Scientist: The target is the transcription elongation factor GreAB from Bordetella. Where does our antibody Fv sit on it?

Colleague: Across a surface of strands, loops and short helical stretches. The structures and outcomes we discuss all come from prediction, and none reflects a binding measurement.

Scientist: Here are the starting sequences, numbered sequentially along each chain rather than by an antibody scheme.

Target: MSASHTERIFSELDRVRIERLAARFPTPDGLPHAVLEGFDEGDFLMPSDIPSDVVTVNSRLLVRDQDGAEREITICYPSEADAPKGFISVLSPVGGHLLGHRVGATVSWVDASGTPATLHIEALLFQPEASGELAL

Starting design: VH: EVQLVQSGAEVKKPGESLKISCKGSGYNFISESIGWVRQMPGKGLEWMGIINIELSRIRYSPSFQGQVTISADKSITTAYLQWSSLKASDTAMYYCARVSIVLELLSVDLWGQGTLVTVSS VL: DIVMTQTPLSSPVTLGQPASISCRSSQSLFNQYGNNRLSWLQQRPGQPPRLLIYEATVRDSGVPDRFSGSGAGTDFTLKISRVEAEDVGVYYCMQLYELPYTFGGGTKVEIK

Predicted structure:
């Protein structure tokens, strides 16, 4: 009962799928997947209980970097990833650090090269849980 | 203006030391990595190594390991390439370049103007 | 180290005609996150390299749309739809899949 004290919320469905995929696809540097570290910081809810402003897998969102550039991205499972087209794997550093945050959050981390990264979540343009498209 | 400005051309003799510089401006220098590239006269490009500025973590290409020293000074937003003892075969153009990751997109999007190093007796 | 093989070595072209440059890597550049870690650089005579295309297909800011990149895995192509005089120079592919990063041998584009 600590959801009111955390800033990250995850779908139980996404958690189960992500943990299975992460076990099969270790990171290139041997460090833990960012998304799995994020699971330690948040609460898990059933899809029907997810607030409509939470980034989940297959959500489409508008982000802004520290230079003010805005881009649309979709957080997706690895098989659908295509970064040039904005489809960002949930197992990647970007996808893993954004998952579970709400619209209006500013997310910062240090990537595998040690380079700082910052993104602001401007809008959630599509969320499967809110639309009922959980089979995606 | 976002740029990398390198130190001027050098004429040296074998056995002399040299340190050339690459100063970044107009962006957050500390948050990006700097790579060094050699171009021998009439030849292509060769990756020498990279420094993560914030962590001071350096990764050299195997053929350059032990041949040069890469370093940086965060306080003046400058990266360096250094030889303790130059050889005639070090005669080349040397470039620095920014290595950047944005939304999982990796690029080498900013290049210095180059520093020509000539080593001859 | 990943070997990058670039063809042709030289591409003389008539102004206004297309040019096509091929790059093949000794191993796949496709990573587990769905990225093809391939860039195309242009080096005009007497100038430093300049980024044209990154991630195989994405044009850098300010690069004309006559430049396009395609390919995946081990085979990549840079196309110039209509060569202009300012396009003279040497073009390099570069893999950024793993350190040390490596370059193709270069393709000289020149006006015939």
């Amino acid at each position: 009962m600590s959801a009111s004290h955390t800033e990250r919320i995850f779908s139980e469905l996404d958690r189960v799928r992500i943990e299975r995929l992460a076990a099969r696809f270790p990171t290139p540097d041997g460090l833990p997947h960012a998304v799995l570290e994020g699971f330690d910081e948040g609460d898990f809810l059933m899809p029907s209980d997810i607030p409509s402003d939470v980034v989940t897998v297959n959500s489409r969102l508008l982000v802004r970097d520290q230079d003010g550039a805005e881009r649309e991205i979709t957080i997706c499972y690895p098989s659908e990833a295509d970064a040039p087209k904005g489809f960002i794997s949930v197992l990647s550093p970007v996808g893993g650090h954004l998952l579970g945050h709400r619209v209006g959050a500013t997310v910062s981390w240090v990537d595998a090269s040690g380079t700082p990264a910052t993104l602001h979540i401007e809008a959630l343009l599509f969320q499967p849980e809110a639309s009922g498209e959980l089979a995606l | 203006e976002v740029q990398l400005v390198q130190s001027g051309a050098e004429v040296k003799k074998p056995g002399e030391s040299l340190k050339i510089s690459c100063k970044g401006s107009g962006y957050n220098f500390i948050s990006e990595s700097i790579g060094w590239v050699r171009q021998m006269p009439g030849k292509g490009l060769e990756w020498m190594g990279i420094i993560n500025i914030e962590l001071s973590r350096i990764r050299y290409s195997p053929s350059f390991q032990g041949q040069v020293t890469i370093s940086a000074d965060k306080s003046i937003t400058t990266a360096y390439l250094q030889w303790s003892s130059l050889k005639a075969s070090d005669t080349a153009m040397y470039y620095c370049a920014r290595v950047s990751i944005v939304l999982e997109l990796l690029s080498v999007d900013l290049w210095g103007q180059g520093t020509l190093v000539t080593v001859s007796s | 180290d990943i070997v990058m093989t670039q063809t042709p070595l030289s591409s003389p072209v008539t102004l206004g005609q297309p040019a096509s440059i091929s790059c093949r890597s000794s191993q796949s550049l496709f990573n587990q996150y769905g990225n093809n870690r391939l860039s195309w650089l242009q080096q005009r005579p007497g100038q430093p390299p300049r980024l044209l295309i990154y991630e195989a297909t994405v044009r850098d800011s300010g690069v004309p749309d006559r430049f396009s990149g395609s390919g995946a895995g081990t085979d990549f192509t840079l196309k110039i739809s209509r060569v202009e005089a300012e396009d003279v120079g040497v073009y390099y592919c570069m893999q950024l899949y793993e350190l040390p990063y490596t370059f193709g041998g270069g393709t000289k584009v020149e006006i015939k």

The first step is heavy-chain N52Y, in CDR-H2. What does it do?

Colleague: N52 hydrogen bonds to the backbone of target S113. With tyrosine, predicted affinity is higher, and this becomes the baseline, the best design so far, on which the next replacement is made. Y52 rests against S113, as heavy-chain R57 now does too. Covering this loop may be worth more than the hydrogen bond.

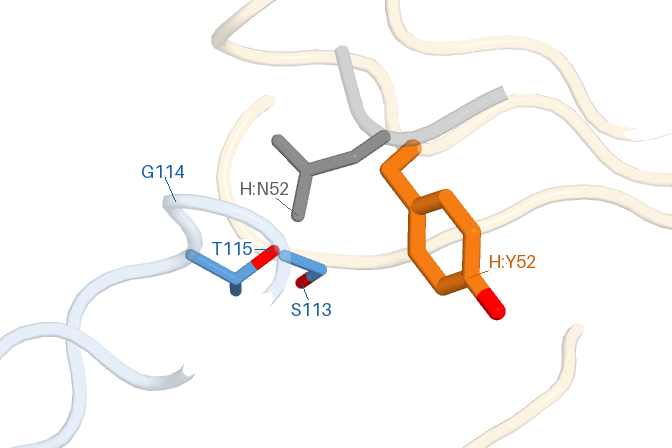
Heavy-chain N52Y, with the old side chain gray, the new one orange, and target S113, G114 and T115 blue. The close-ups each come from a single predicted structure, whose polar contacts are dashed; some don't hold up in repeat predictions, and the text doesn't count them.

Scientist: What about heavy-chain E104I, in CDR-H3?

Colleague: E104 lies against target I88, S92 and V94, hydrogen bonding to S92 and the V94 backbone. The modelled interaction gets much weaker. The variant cannot be placed reliably, but isoleucine's side chain cannot hydrogen bond, so a polar anchor is probably lost.

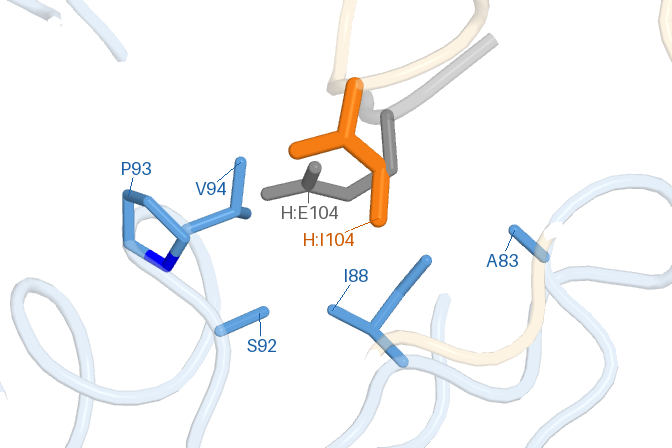
Heavy-chain E104I with target I88, S92 and V94.

Scientist: And next door, heavy-chain L105P?

Colleague: L105 contacts target A83 and P84, in a helical stretch. Proline is computed to be strongly unfavorable and gives no trustworthy pose. It may both remove leucine's nonpolar reach and distort the antibody loop.

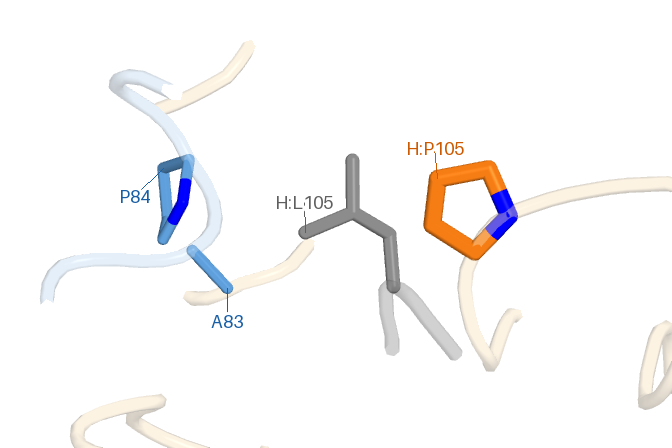
Heavy-chain L105P, laid onto the earlier design's pose, with target A83 and P84.

Scientist: How does light-chain Y33P, in CDR-L1, fare?

Colleague: Y33 covers target L91, S92 and P93. Predicted affinity is far lower with proline, and the arrangement of the complex is uncertain. Losing the broad ring and constraining the backbone could both contribute.

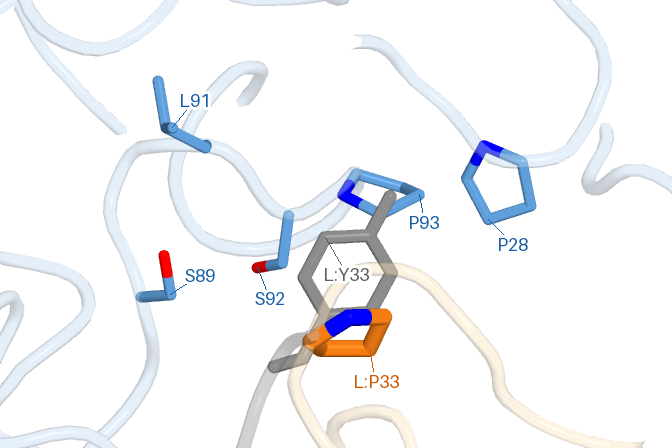
Light-chain Y33P with target L91, S92 and P93.

Scientist: What happens with heavy-chain E32R, in CDR-H1?

Colleague: E32 sits near target D67, which is also negatively charged. The modelled interaction gets stronger, so R32 joins Y52 in the baseline. Arginine only grazes target Q66 and D67, while heavy-chain R57 leaves target S113 and light-chain Q32 leaves target P28. Relief of charge repulsion is the likely benefit.

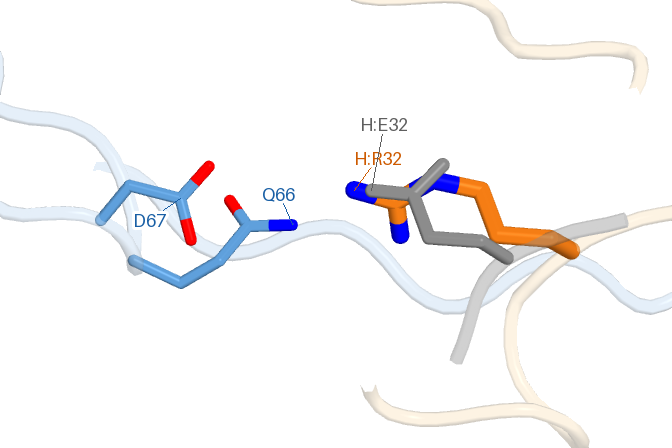
Heavy-chain E32R with target Q66 and D67.

Scientist: And heavy-chain V102N, in CDR-H3?

Colleague: V102 makes only glancing contact with target D65 and R71. Predicted affinity is about the same, and the baseline keeps valine. Asparagine just brushes D65, so neither side chain seems to contribute much here.

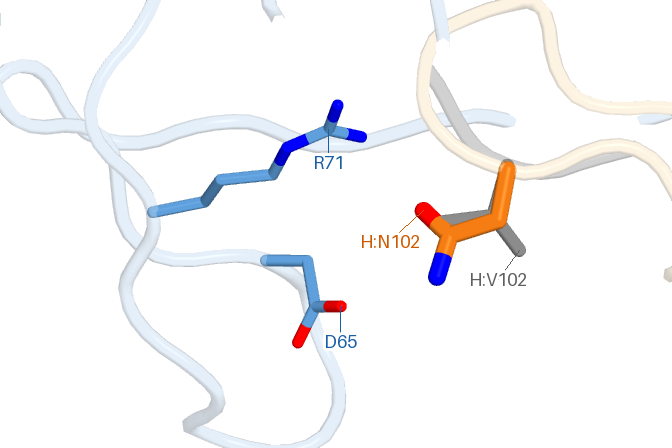
Heavy-chain V102N with target D65 and R71.

Scientist: What does heavy-chain L103Y do?

Colleague: L103 leans on target strand residues R71 and L119. The replacement is computed to be unfavorable. Tyrosine keeps those contacts, reaches target V63, and hydrogen bonds to the backbone of V63, D65 and A69, while heavy-chain S31 loses target P116. The added contacts don't explain the result; perhaps accommodating the ring costs more than they return.

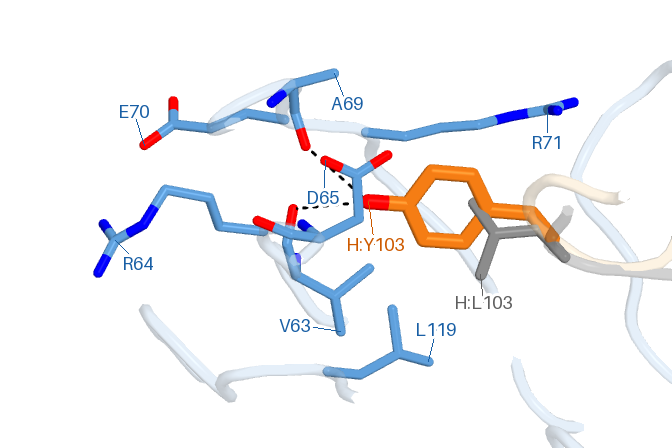
Heavy-chain L103Y with target V63, D65, A69, R71 and L119.

Scientist: How about light-chain Y33M?

Colleague: In this baseline, Y33 touches target P28 as well as L91, S92 and P93. The modelled interaction gets weaker. Methionine holds only S92 and P93, suggesting that a slim, flexible chain cannot cover what the ring does.

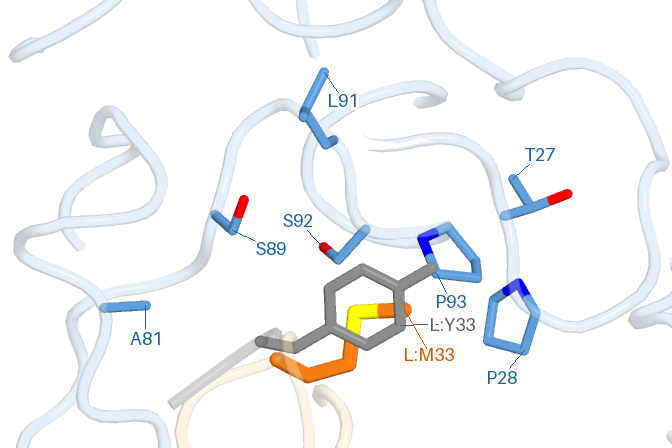
Light-chain Y33M with target P28, L91, S92 and P93.

Scientist: What comes of heavy-chain Y52K?

Colleague: Y52 rests on target S113. With lysine, predicted affinity is lower. K52 still meets S113, and light-chain Q32 regains target P28, but heavy-chain S31 loses target P116. These shifts offer no clear explanation, though a flat ring may suit this loop better than a mobile, charged chain.

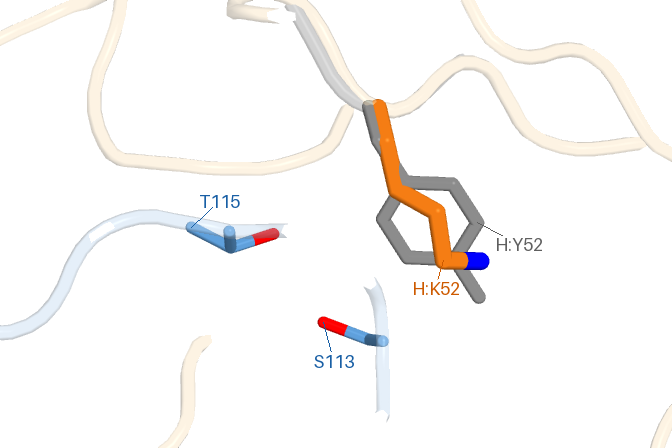
Heavy-chain Y52K, with the old binder laid onto the new pose, beside target S113 and T115.

Scientist: And heavy-chain L105Y?

Colleague: That is the leucine against target A83 and P84. The modelled interaction gets far weaker, with no dependable pose to inspect. Tyrosine may be too bulky. Together with proline, it suggests this spot is particular about shape.

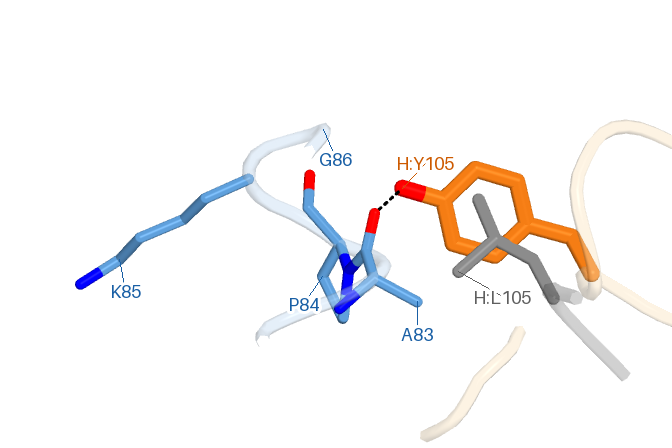
Heavy-chain L105Y with target A83, P84, K85 and G86.

Scientist: What is the effect of light-chain Y33I?

Colleague: The tyrosine spans target P28, L91, S92 and P93. Isoleucine is computed to be unfavorable. It retains only S92, so hydrophobicity alone apparently cannot substitute for the ring's reach.

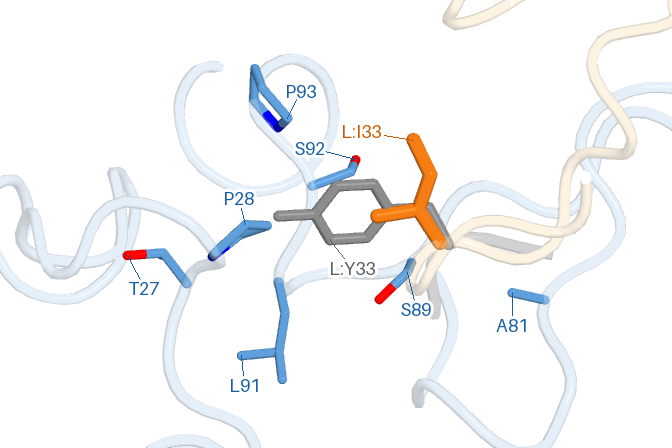
Light-chain Y33I with target P28, L91, S92 and P93.

Scientist: How does heavy-chain E54F, in CDR-H2, turn out?

Colleague: E54 scarcely reaches target G114 and P116. Predicted affinity is much higher, and F54 enters the baseline alongside R32 and Y52. Phenylalanine settles against P116, which heavy-chain S31 no longer contacts, and heavy-chain V102 now meets target D65. An aromatic face probably suits proline's nonpolar ring far better than a carboxylate does.

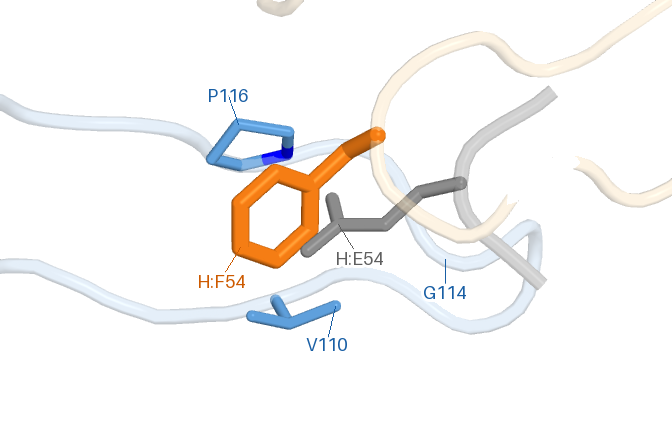
Heavy-chain E54F with target V110, G114 and P116.

Scientist: And its neighbor, heavy-chain L55A?

Colleague: L55 lies over target G114. The modelled interaction is essentially unchanged, and leucine stays. Alanine also touches G114, so the longer side chain seems dispensable.

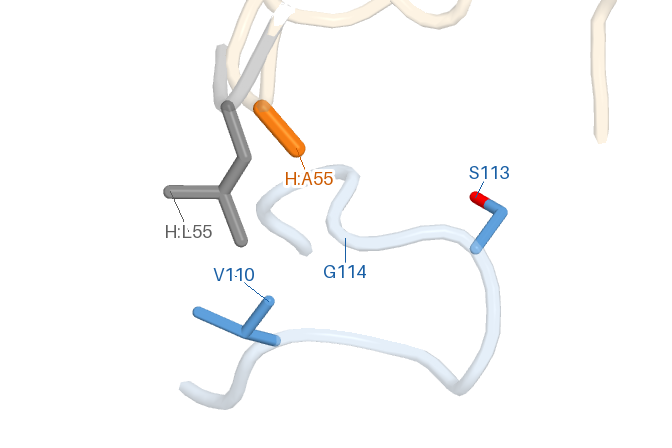
Heavy-chain L55A with target V110, S113 and G114.

Scientist: What about heavy-chain R32K?

Colleague: In the current baseline, R32 forms a salt bridge with target D67. This step is computed to be roughly neutral, so arginine remains. Lysine makes the same bridge, suggesting that charge matters more than the group carrying it.

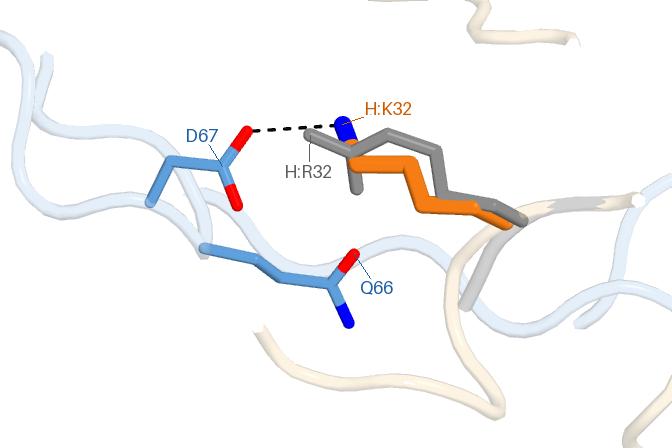
Heavy-chain R32K with target Q66 and D67.

Scientist: What happens with heavy-chain E104Q?

Colleague: E104 still contacts target I88, S92 and V94, with hydrogen bonds to S92 and the V94 backbone. Predicted affinity holds about level, and the baseline keeps glutamate. Glutamine gives up S92 but retains I88 and V94, including the backbone bond. Elsewhere, light-chain Q32 gains a hydrogen bond to the backbone of target P26, and heavy-chain V102 loses target D65. Compared with isoleucine, this suggests that bonding to V94 matters more than negative charge.

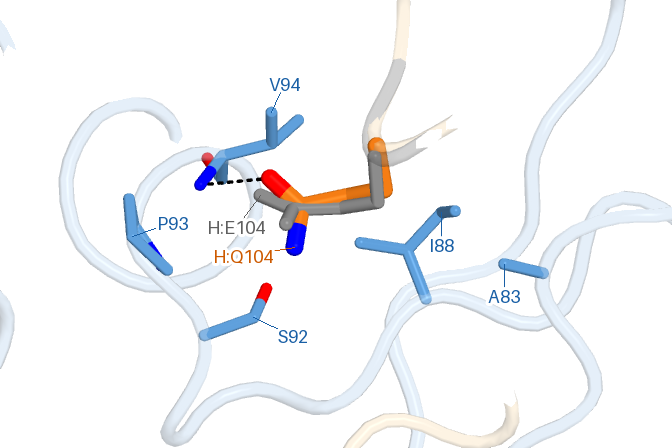
Heavy-chain E104Q with target I88, S92 and V94.

Scientist: And heavy-chain L103T?

Colleague: L103 now nestles among target V63, R71, I73 and L119. The modelled interaction stays about as strong, and leucine is retained. Threonine keeps all but V63, while heavy-chain V102 picks up R71. Given the tyrosine result, this position seems to accept a smaller residue more readily than a larger one.

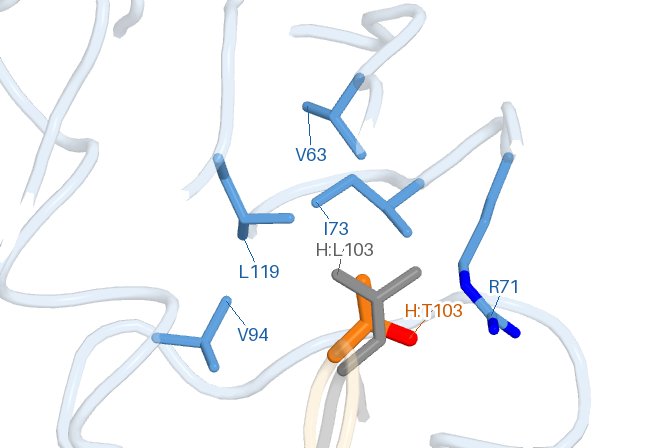
Heavy-chain L103T with target V63, R71, I73 and L119.

Scientist: Which design comes out best overall?

Colleague: The one carrying heavy-chain E32R, N52Y and E54F. Its predicted affinity is much higher than the starting design's, and its interface is modelled with confidence.

Final design: VH: EVQLVQSGAEVKKPGESLKISCKGSGYNFISRSIGWVRQMPGKGLEWMGIIYIFLSRIRYSPSFQGQVTISADKSITTAYLQWSSLKASDTAMYYCARVSIVLELLSVDLWGQGTLVTVSS VL: DIVMTQTPLSSPVTLGQPASISCRSSQSLFNQYGNNRLSWLQQRPGQPPRLLIYEATVRDSGVPDRFSGSGAGTDFTLKISRVEAEDVGVYYCMQLYELPYTFGGGTKVEIK

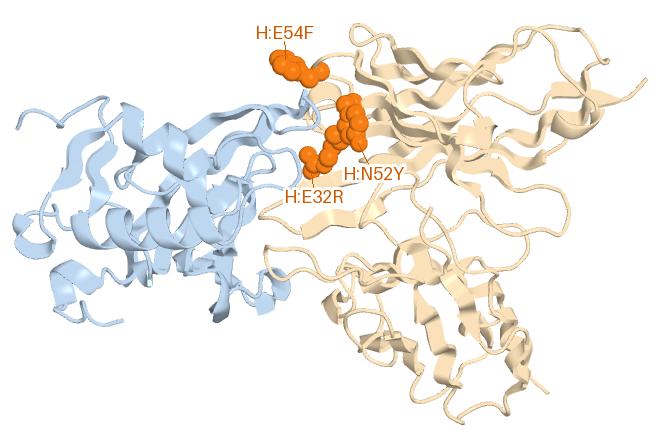
The final complex, with the target pale blue, the binder pale orange, and side chains that differ from the start as orange spheres.

Scientist: So what does this target want from a binder?

Colleague: In heavy-chain CDR-H3, the predictions favor glutamate or glutamine at 104 to hydrogen bond with the backbone of target V94, leucine at 105 against target A83 and P84, and a modestly sized residue such as leucine or threonine at 103. At light-chain 33 they favor tyrosine, spread over target P28 and L91 through P93.

Around that core, they favor aromatic rings at heavy-chain 52 and especially 54, against target S113 and P116 respectively, and a positive charge at heavy-chain 32 facing target D67. Heavy-chain 55 and 102 look more forgiving, though each has only one replacement to judge by.

On the heavy chain, the predictions argue against glutamate at 32 or 54, lysine at 52, tyrosine at 103, isoleucine at 104, and proline or tyrosine at 105. At light-chain 33, they disfavor trading the ring for methionine, isoleucine or, above all, proline.